The target was a glutathione S-transferase N-terminal domain-containing protein from Acidobacteriota. Its site was a helical stretch and the neighbouring loops, a surface that mixed tryptophans with charged side chains.

The target sequence was: MPDLELYGTASCPYTREMREWLEWTGREFVEYDVEADAGARNRLRAFGDGQRTVPVLVEAGEVVQIGWQGRGCIVSVEPAE

The starting design, a helical minibinder of 85 residues, was: MSRKESRERNRKAYEANPKEAMALYMKAMNEAKAVVRAEGLKAAKMSKKERREAAEALAKRIKKKFPNLSVEDITDIVMVAIGQQ

Structure prediction before any mutation:
């Protein structure tokens, strides 16, 4: 199992650019679409106590990078109540 | 060169100096985007074979600017740039 996790969305160009960079380096990773995967969305929020910006790169359970070159996409979430 | 061998070389470069590896990648990607825009290439109007052939030609043109990248590395970067247009 790869220790590197990329949290992002399908529509986010910065998530795409980070994915392309990771693929360039040959590093193995798993990618989660936080709009399609509620579990991943919950994990994303837990990493930053409400983290809503993607991409987020997590290595061995620790956030190591938020955004790509200082840019990112805000994930829309509905408050529970 | 196989895709696996290229990825291993790039991974080793990243591990040796992450900031330098990122800087070189970004410089090559920015140049690739510039030449793709100047040529008016659009991924939606091109087959994968056409994109690869165009990318190889562009990579050979800009190779001198990137002595530390192979033509294959630059071709892969140009392929990504074409896909972003």
């Amino acid at each position: 199992m790869p220790d590197l996790e990329l949290y992002g969305t399908a529509s986010c160009p910065y998530t795409r650019e980070m994915r392309e960079w990771l693929e360039w380096t040959g590093r193995e990773f798993v990618e989660y679409d936080v709009e399609a995967d509620a579990g991943a969305r919950n994990r994303l929020r837990a990493f930053g106590d409400g983290q809503r910006t993607v991409p987020v790169l997590v290595e061995a359970g620790e956030v190591v990078q938020i955004g790509w070159q200082g840019r990112g996409c805000i994930v829309s979430v509905e408050p529970a109540e | 060169m196989s895709r696996k061998e290229s990825r291993e070389r790039n991974r080793k470069a990243y591990e040796a100096n992450p900031k330098e590896a990122m800087a070189l990648y970004m410089k090559a990607m920015n140049e690739a985007k510039a030449v793709v825009r100047a040529e008016g290439l659009k991924a939606a109007k091109m087959s994968k074979k056409e994109r690869r052939e165009a990318a190889e030609a562009l990579a050979k043109r800009i190779k001198k600017k990137f002595p530390n990248l192979s033509v294959e590395d630059i071709t892969d970067i140009v392929m990504v740039a074409i896909g972003q247009q």

All structures and binding effects described here were computed, and none was measured.

On the target, the helical part of the site comprised Pro13, Arg16, Glu17, Glu20, Trp21, Glu23, Trp24 and Thr25, while loops supplied Gly26, Arg27, Trp68 and Gln69. The binder met it with helices 1, 2 and 4. Each mutant was made from the best binder so far, called the working design, and compared with it.

Changing the binder's glutamine 84 to serine was expected to strengthen the complex. In helix 4, the glutamine had hydrogen-bonded to the target's Glu20, whereas the short serine only grazed Pro13, Arg16 and Glu17. Helix 1 traded several hydrogen bonds for closer contact with the target's Thr25 and Gly26 and a salt bridge from binder Arg7 to Glu20. That new charge pair may have outweighed the lost bonds. This mutant became the working design.

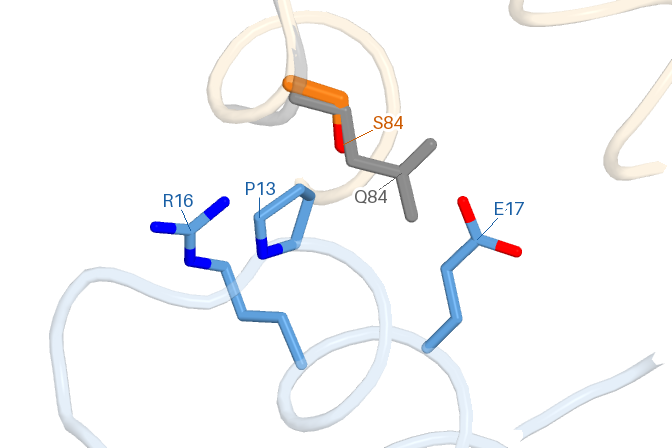
Glutamine 84 to serine near the target's Pro13, Arg16 and Glu17, with the old side chain gray, the new one orange and target residues blue. Throughout, dashed lines are the polar contacts of just the one model drawn; the text follows the consensus of the predictions, so the two can differ.

Against the working design, the tyrosine 25 to arginine mutant ranked far lower for predicted binding. From helix 2, the tyrosine had lain against the target's Glu20, Trp21, Trp24 and Trp68 and hydrogen-bonded to the backbone of Glu17 and Trp21. The mutant could not be placed reliably on the target. A flexible, charged chain was probably a poor substitute for a flat ring among tryptophans.

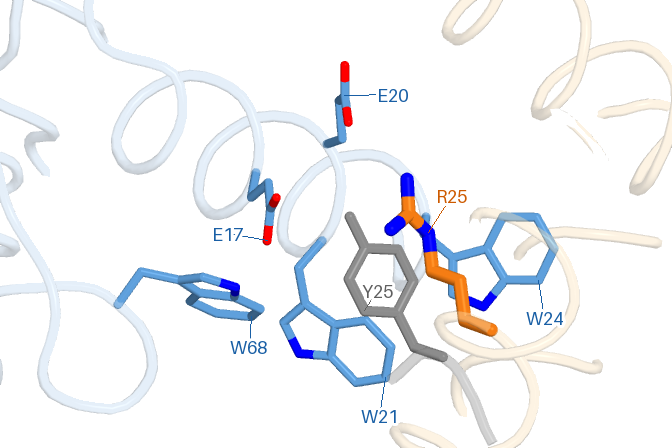
Tyrosine 25 to arginine, with the target's Glu17, Glu20, Trp21, Trp24 and Trp68.

Lysine 33 to serine, also in helix 2, produced looser predicted binding. The lysine had formed a salt bridge with the target's Glu17, and the serine kept no lasting contact. Although binder Tyr14 regained a hydrogen bond to the target's Arg27, the bridge from Arg7 to Glu20 disappeared too. These acidic target residues appeared to favor long, positively charged partners.

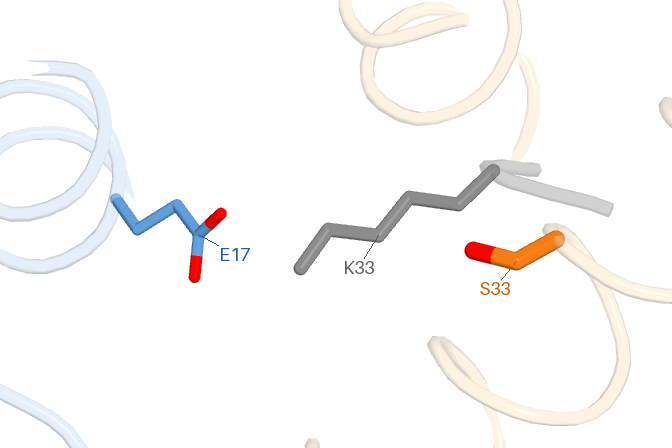
Lysine 33 to serine, with the target's Glu17.

For tyrosine 14 to tryptophan, the prediction was greatly impaired binding. Both rings reached from helix 1 to the target's Trp21, Thr25 and Arg27, but in the mutant, binder Arg7 lost its salt bridge and Arg11 left the target's Thr25 and Gly26. The bulkier ring may have shifted the helix, costing contacts well away from the edit.

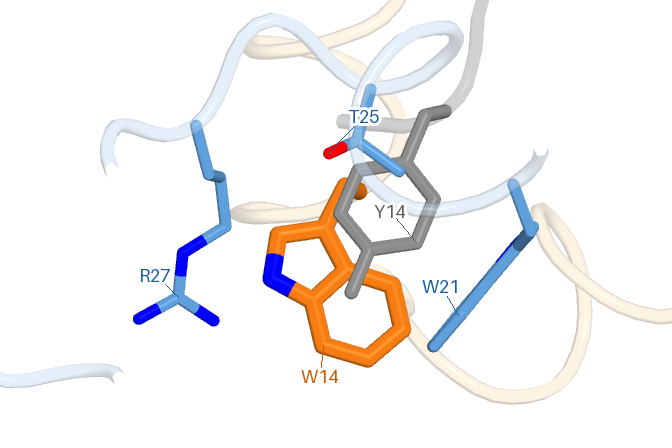
Tyrosine 14 to tryptophan, with the target's Trp21, Thr25 and Arg27.

Together, proline 18 to aspartate and glycine 83 to glutamine were expected to weaken the complex severely. The proline, in helix 2, had brushed the target's Trp21, and the glycine's backbone, in helix 4, had hydrogen-bonded to Arg16. No dependable binding arrangement emerged for the mutant. Losing proline's rigidity or crowding Arg16 could each have done harm, and the pair did not distinguish them.

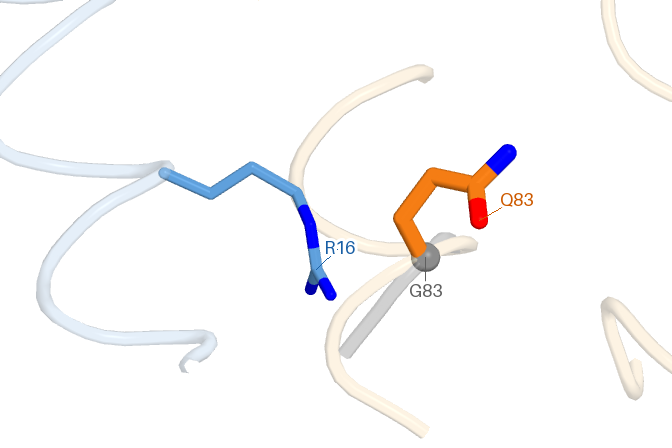
Glycine 83 to glutamine, overlaid on the earlier design's pose beside the target's Arg16.

The mutant combining arginine 3 to lysine with serine 84 to glutamine ranked below the working design for predicted binding. Position 3, in helix 1, stayed clear of the target with either side chain. Glutamine restored the hydrogen bond to the target's Glu20, while binder Val80 lost touch with Arg16. Since glutamine 84 had already compared poorly with serine on its own, it was the likelier cause. An added hydrogen bond did not guarantee a better interface.

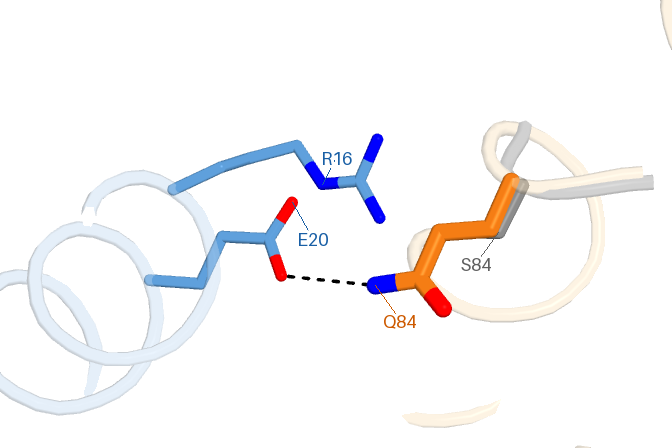
Serine 84 to glutamine, with the target's Arg16 and Glu20.

Proline 18 to leucine, paired with tyrosine 25 to tryptophan, produced much looser binding in the model. The proline's light contact with the target's Trp21 and the tyrosine's seat among the tryptophans gave way to a complex whose geometry was uncertain. The larger ring may not have fitted, but replacing the proline could also have disturbed helix 2.

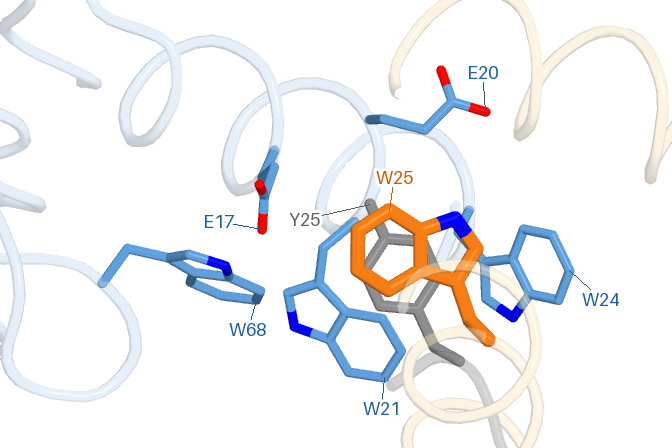
Tyrosine 25 to tryptophan, overlaid on the earlier design's pose with the target's Glu17, Glu20, Trp21, Trp24 and Trp68.

The model reported greatly impaired binding for methionine 22 to serine together with isoleucine 77 to methionine. In helix 2, serine kept contact with the target's Trp21 but no longer reached Trp68. In helix 4, the new methionine rested against Trp24 as the isoleucine had. Binder Arg7 lost its salt bridge, and Tyr25 its hydrogen bond to the target's Glu17 backbone. The damage extended beyond the edited positions and could not be assigned to either one.

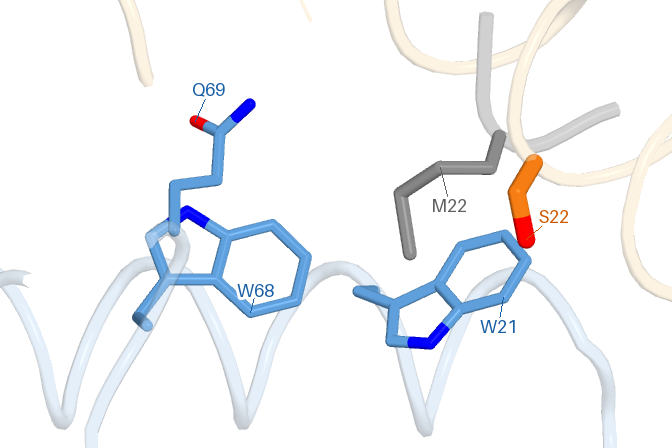
Methionine 22 to serine, with the target's Trp21, Trp68 and Gln69.

Leucine 69 to glutamate, in a binder loop, was expected to strengthen the complex. The leucine had leaned on the target's Trp24, which the glutamate scarcely reached. Binder Ile77 also eased away from that ring, but Leu24 moved against it, Asn10 hydrogen-bonded to its backbone, and Tyr14 bonded to the target's Arg27. A polar loop residue may have let the helices settle better around the tryptophan. The edit was carried into the working design.

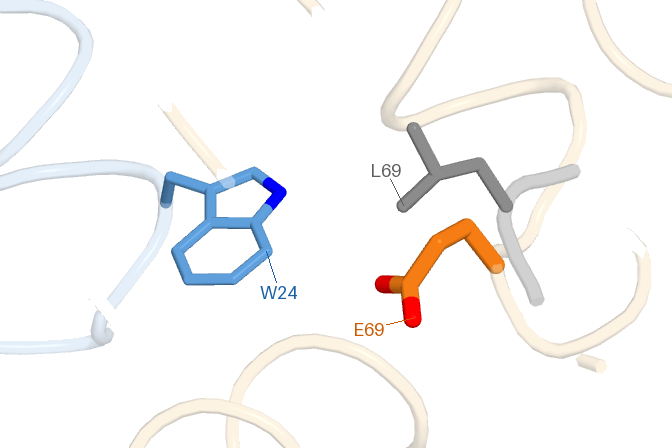
Leucine 69 to glutamate, with the target's Trp24.

Set beside this new working design, the isoleucine 77 to arginine mutant ranked lower for predicted binding. Both side chains made only glancing contact with the target's Glu20 and Trp24, so the added charge found no salt bridge. Binder Ser84 gained a hydrogen bond to the target's Glu17, but Arg7 lost its bridge to Glu20, and binder Tyr25 and Asp73 lost tryptophan contacts. The arginine probably unsettled neighbours that were already well placed.

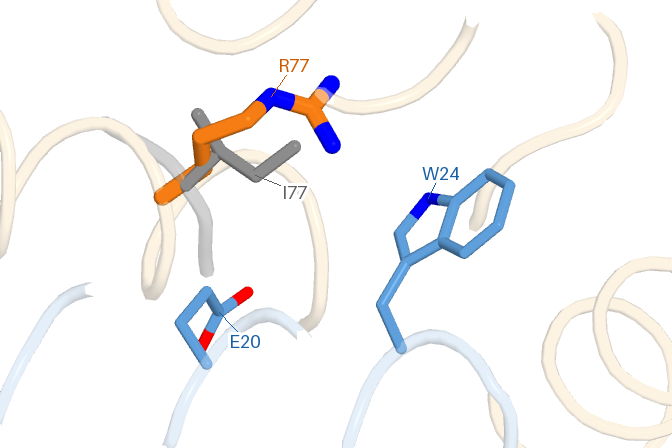
Isoleucine 77 to arginine, with the target's Glu20 and Trp24.

Alanine 13 to methionine, combined with tyrosine 25 to phenylalanine, produced tighter predicted binding. The methionine reached from helix 1 to the target's Trp24, which the alanine had not engaged. Phenylalanine gave up the tyrosine's hydrogen bonds but retained the ring's contacts with Glu20, Trp21, Trp24 and Trp68. The hydroxyl therefore seemed dispensable in this setting, although the gain could not be credited to either edit alone. Both joined the working design.

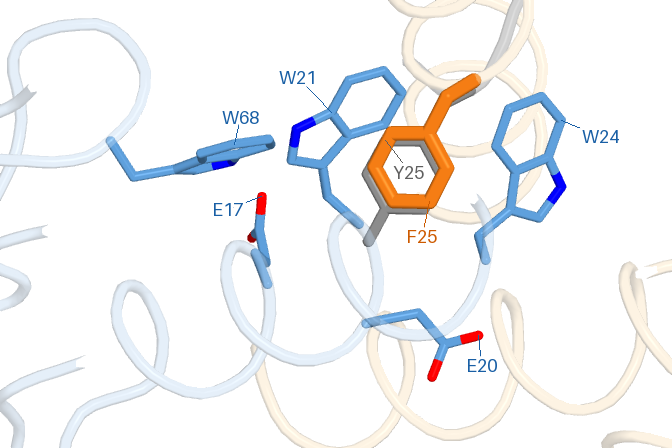
Tyrosine 25 to phenylalanine, with the target's Glu17, Glu20, Trp21, Trp24 and Trp68.

For methionine 22 to glutamine, the prediction was essentially unaltered binding. The polar glutamine stayed against the target's Trp21 and let go of Trp68. Contact with Trp68 from this position apparently mattered little, perhaps because binder Phe25 and Met26 also covered it. The working design kept methionine.

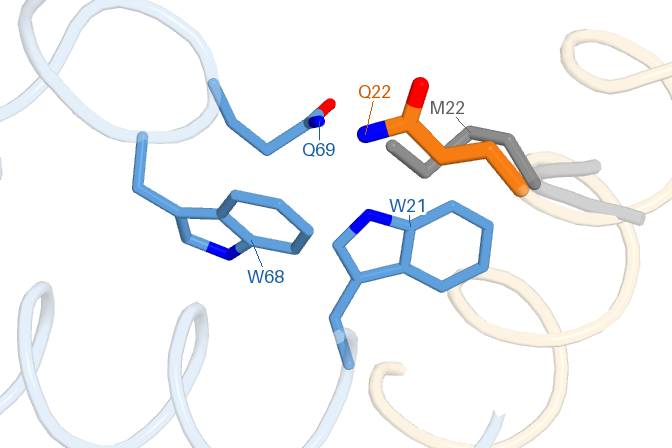
Methionine 22 to glutamine, with the target's Trp21, Trp68 and Gln69.

Methionine 22 to valine was expected to leave the complex about as stable as before. The short, branched side chain likewise touched the target's Trp21 but not Trp68. Binder Glu69 gained a hydrogen bond to the target's Trp24, while Arg7 left that ring and Asp73 drew near the similarly charged Glu20. These shifts may have cancelled, and the edit was not kept.

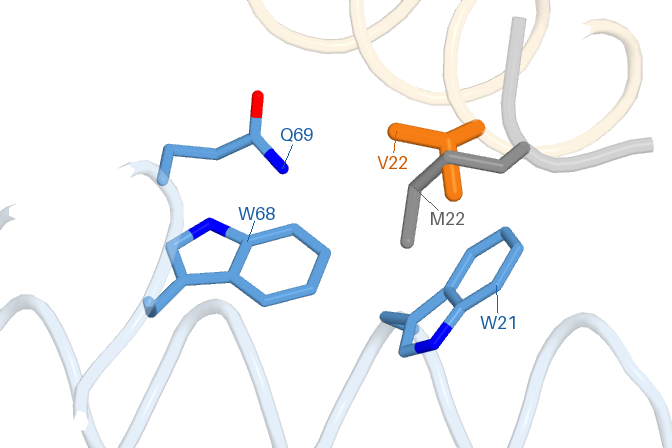
Methionine 22 to valine, with the target's Trp21, Trp68 and Gln69.

The methionine 22 to isoleucine mutant ranked about level with the working design for predicted binding. Isoleucine preserved the nonpolar contacts with the target's Trp21 and Trp68, and binder Glu69 again hydrogen-bonded to Trp24. Neither reaching Trp68 nor adding that bond brought an evident advantage, so methionine stayed.

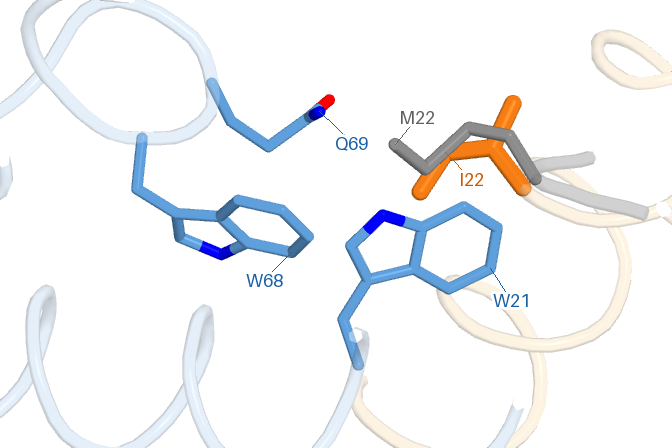
Methionine 22 to isoleucine, with the target's Trp21, Trp68 and Gln69.

Glycine 83 to aspartate produced roughly equivalent predicted binding and was not adopted. The backbone hydrogen bond to the target's Arg16 survived, and the new side chain lay against that arginine without forming a salt bridge. Position 83 thus had room for a side chain. This shifted some suspicion for the earlier double mutant toward the loss of binder Pro18, though glutamine might behave differently from aspartate.

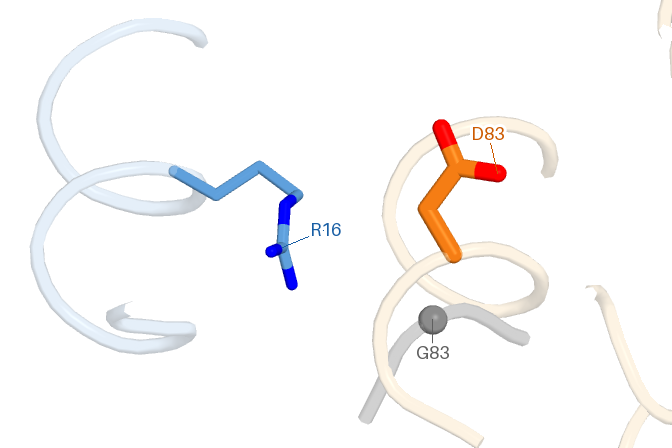
Glycine 83 to aspartate, with the target's Arg16.

The model gave nearly unaltered binding for aspartate 73 to valine. In helix 4, the aspartate had rested on the target's Trp24, whereas valine only skimmed Trp24 and Glu20. Binder Glu69 and Ile77 moved closer to those two residues, respectively, and may have compensated. A more hydrophobic side chain was not automatically a better partner for tryptophan, and aspartate remained.

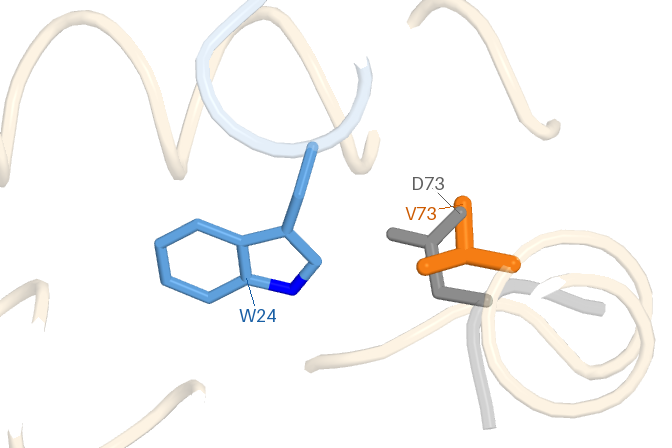
Aspartate 73 to valine, with the target's Trp24.

Methionine 13 to phenylalanine was expected to leave the strength of the complex much the same. The rigid ring made slighter contact with the target's Trp24 than the flexible methionine had, suggesting that close contact here was not essential. Methionine was retained.

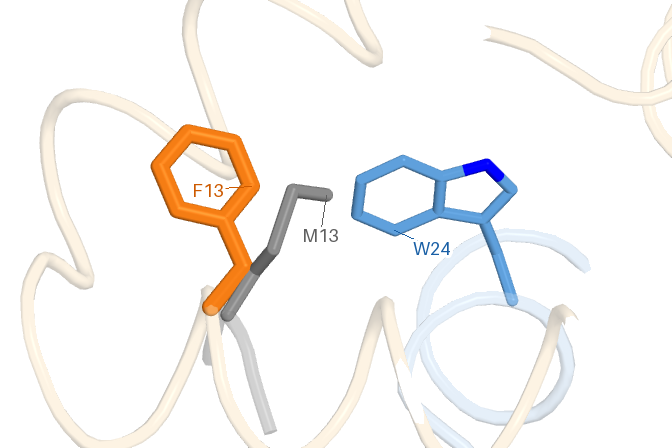
Methionine 13 to phenylalanine, with the target's Trp24.

Compared with the working design, the methionine 46 to leucine mutant ranked about equally for predicted binding. Neither residue engaged the target from this binder loop, so a conservative exchange had little to alter. It was not carried forward.

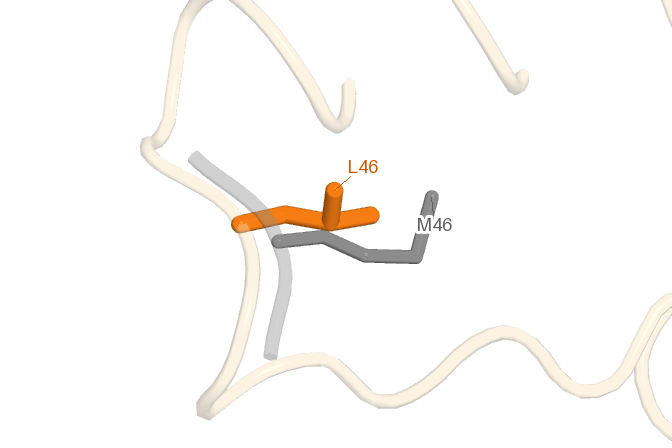
Methionine 46 to leucine, with no target residue close enough to be drawn.

Methionine 22 to tyrosine produced about the same predicted binding. The ring met the target's Trp21 and Trp68 as methionine had, and binder Arg11 gained a backbone hydrogen bond with the target's Thr25. The position evidently accepted an aromatic residue without rewarding it, and the working design stood.

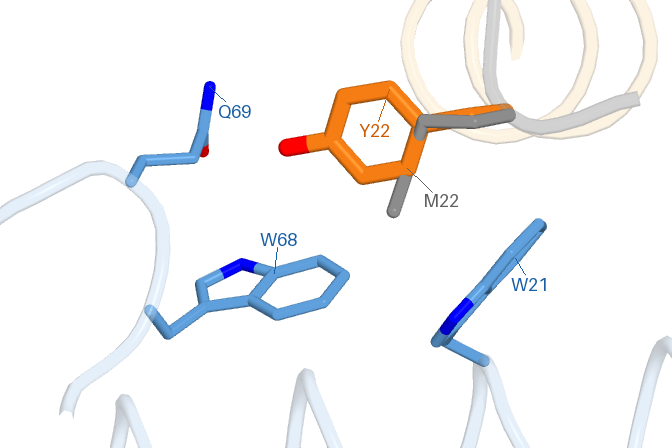
Methionine 22 to tyrosine, with the target's Trp21, Trp68 and Gln69.

The best design overall carried glutamine 84 to serine, leucine 69 to glutamate, alanine 13 to methionine and tyrosine 25 to phenylalanine. It ranked far above the starting design for predicted binding, and its interface was modelled with confidence.

Its sequence was: MSRKESRERNRKMYEANPKEAMALFMKAMNEAKAVVRAEGLKAAKMSKKERREAAEALAKRIKKKFPNESVEDITDIVMVAIGSQ

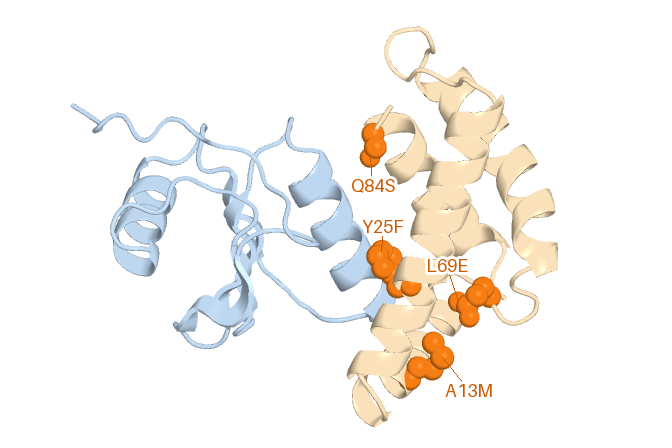
The final complex, with the target pale blue, the binder pale orange and the side chains that differ from the start as orange spheres.

Above all, the predictions favored a snug, largely nonpolar cover for the target's Trp21, Trp24 and Trp68. At its centre was a six-membered aromatic ring at binder position 25, supported by Met13, Ala21, Met22, Leu24 and Met26. Binder Tyr14 covered the target's Trp21, Thr25 and Arg27. Around this core, the favored design placed binder Arg7 and Lys33 opposite the target's Glu20 and Glu17, and used Asn10 and the Gly83 backbone to hydrogen-bond to the target's Trp24 backbone and Arg16. At the margins, the predictions preferred a small serine at binder position 84 and glutamate over leucine at 69. Position 22 tolerated varied medium or large side chains, and 13, 73 and 83 each accepted an alternative.

The predictions argued against arginine at binder positions 25 and 77, tryptophan at 14, and removal of the lysine at 33. More tentatively, because they were tested only in pairs, they discouraged replacing Pro18, enlarging position 25 to tryptophan, and combining serine at 22 with methionine at 77. What this target appeared to want was well-fitting rings against its tryptophans and positive charges placed to reach its glutamates.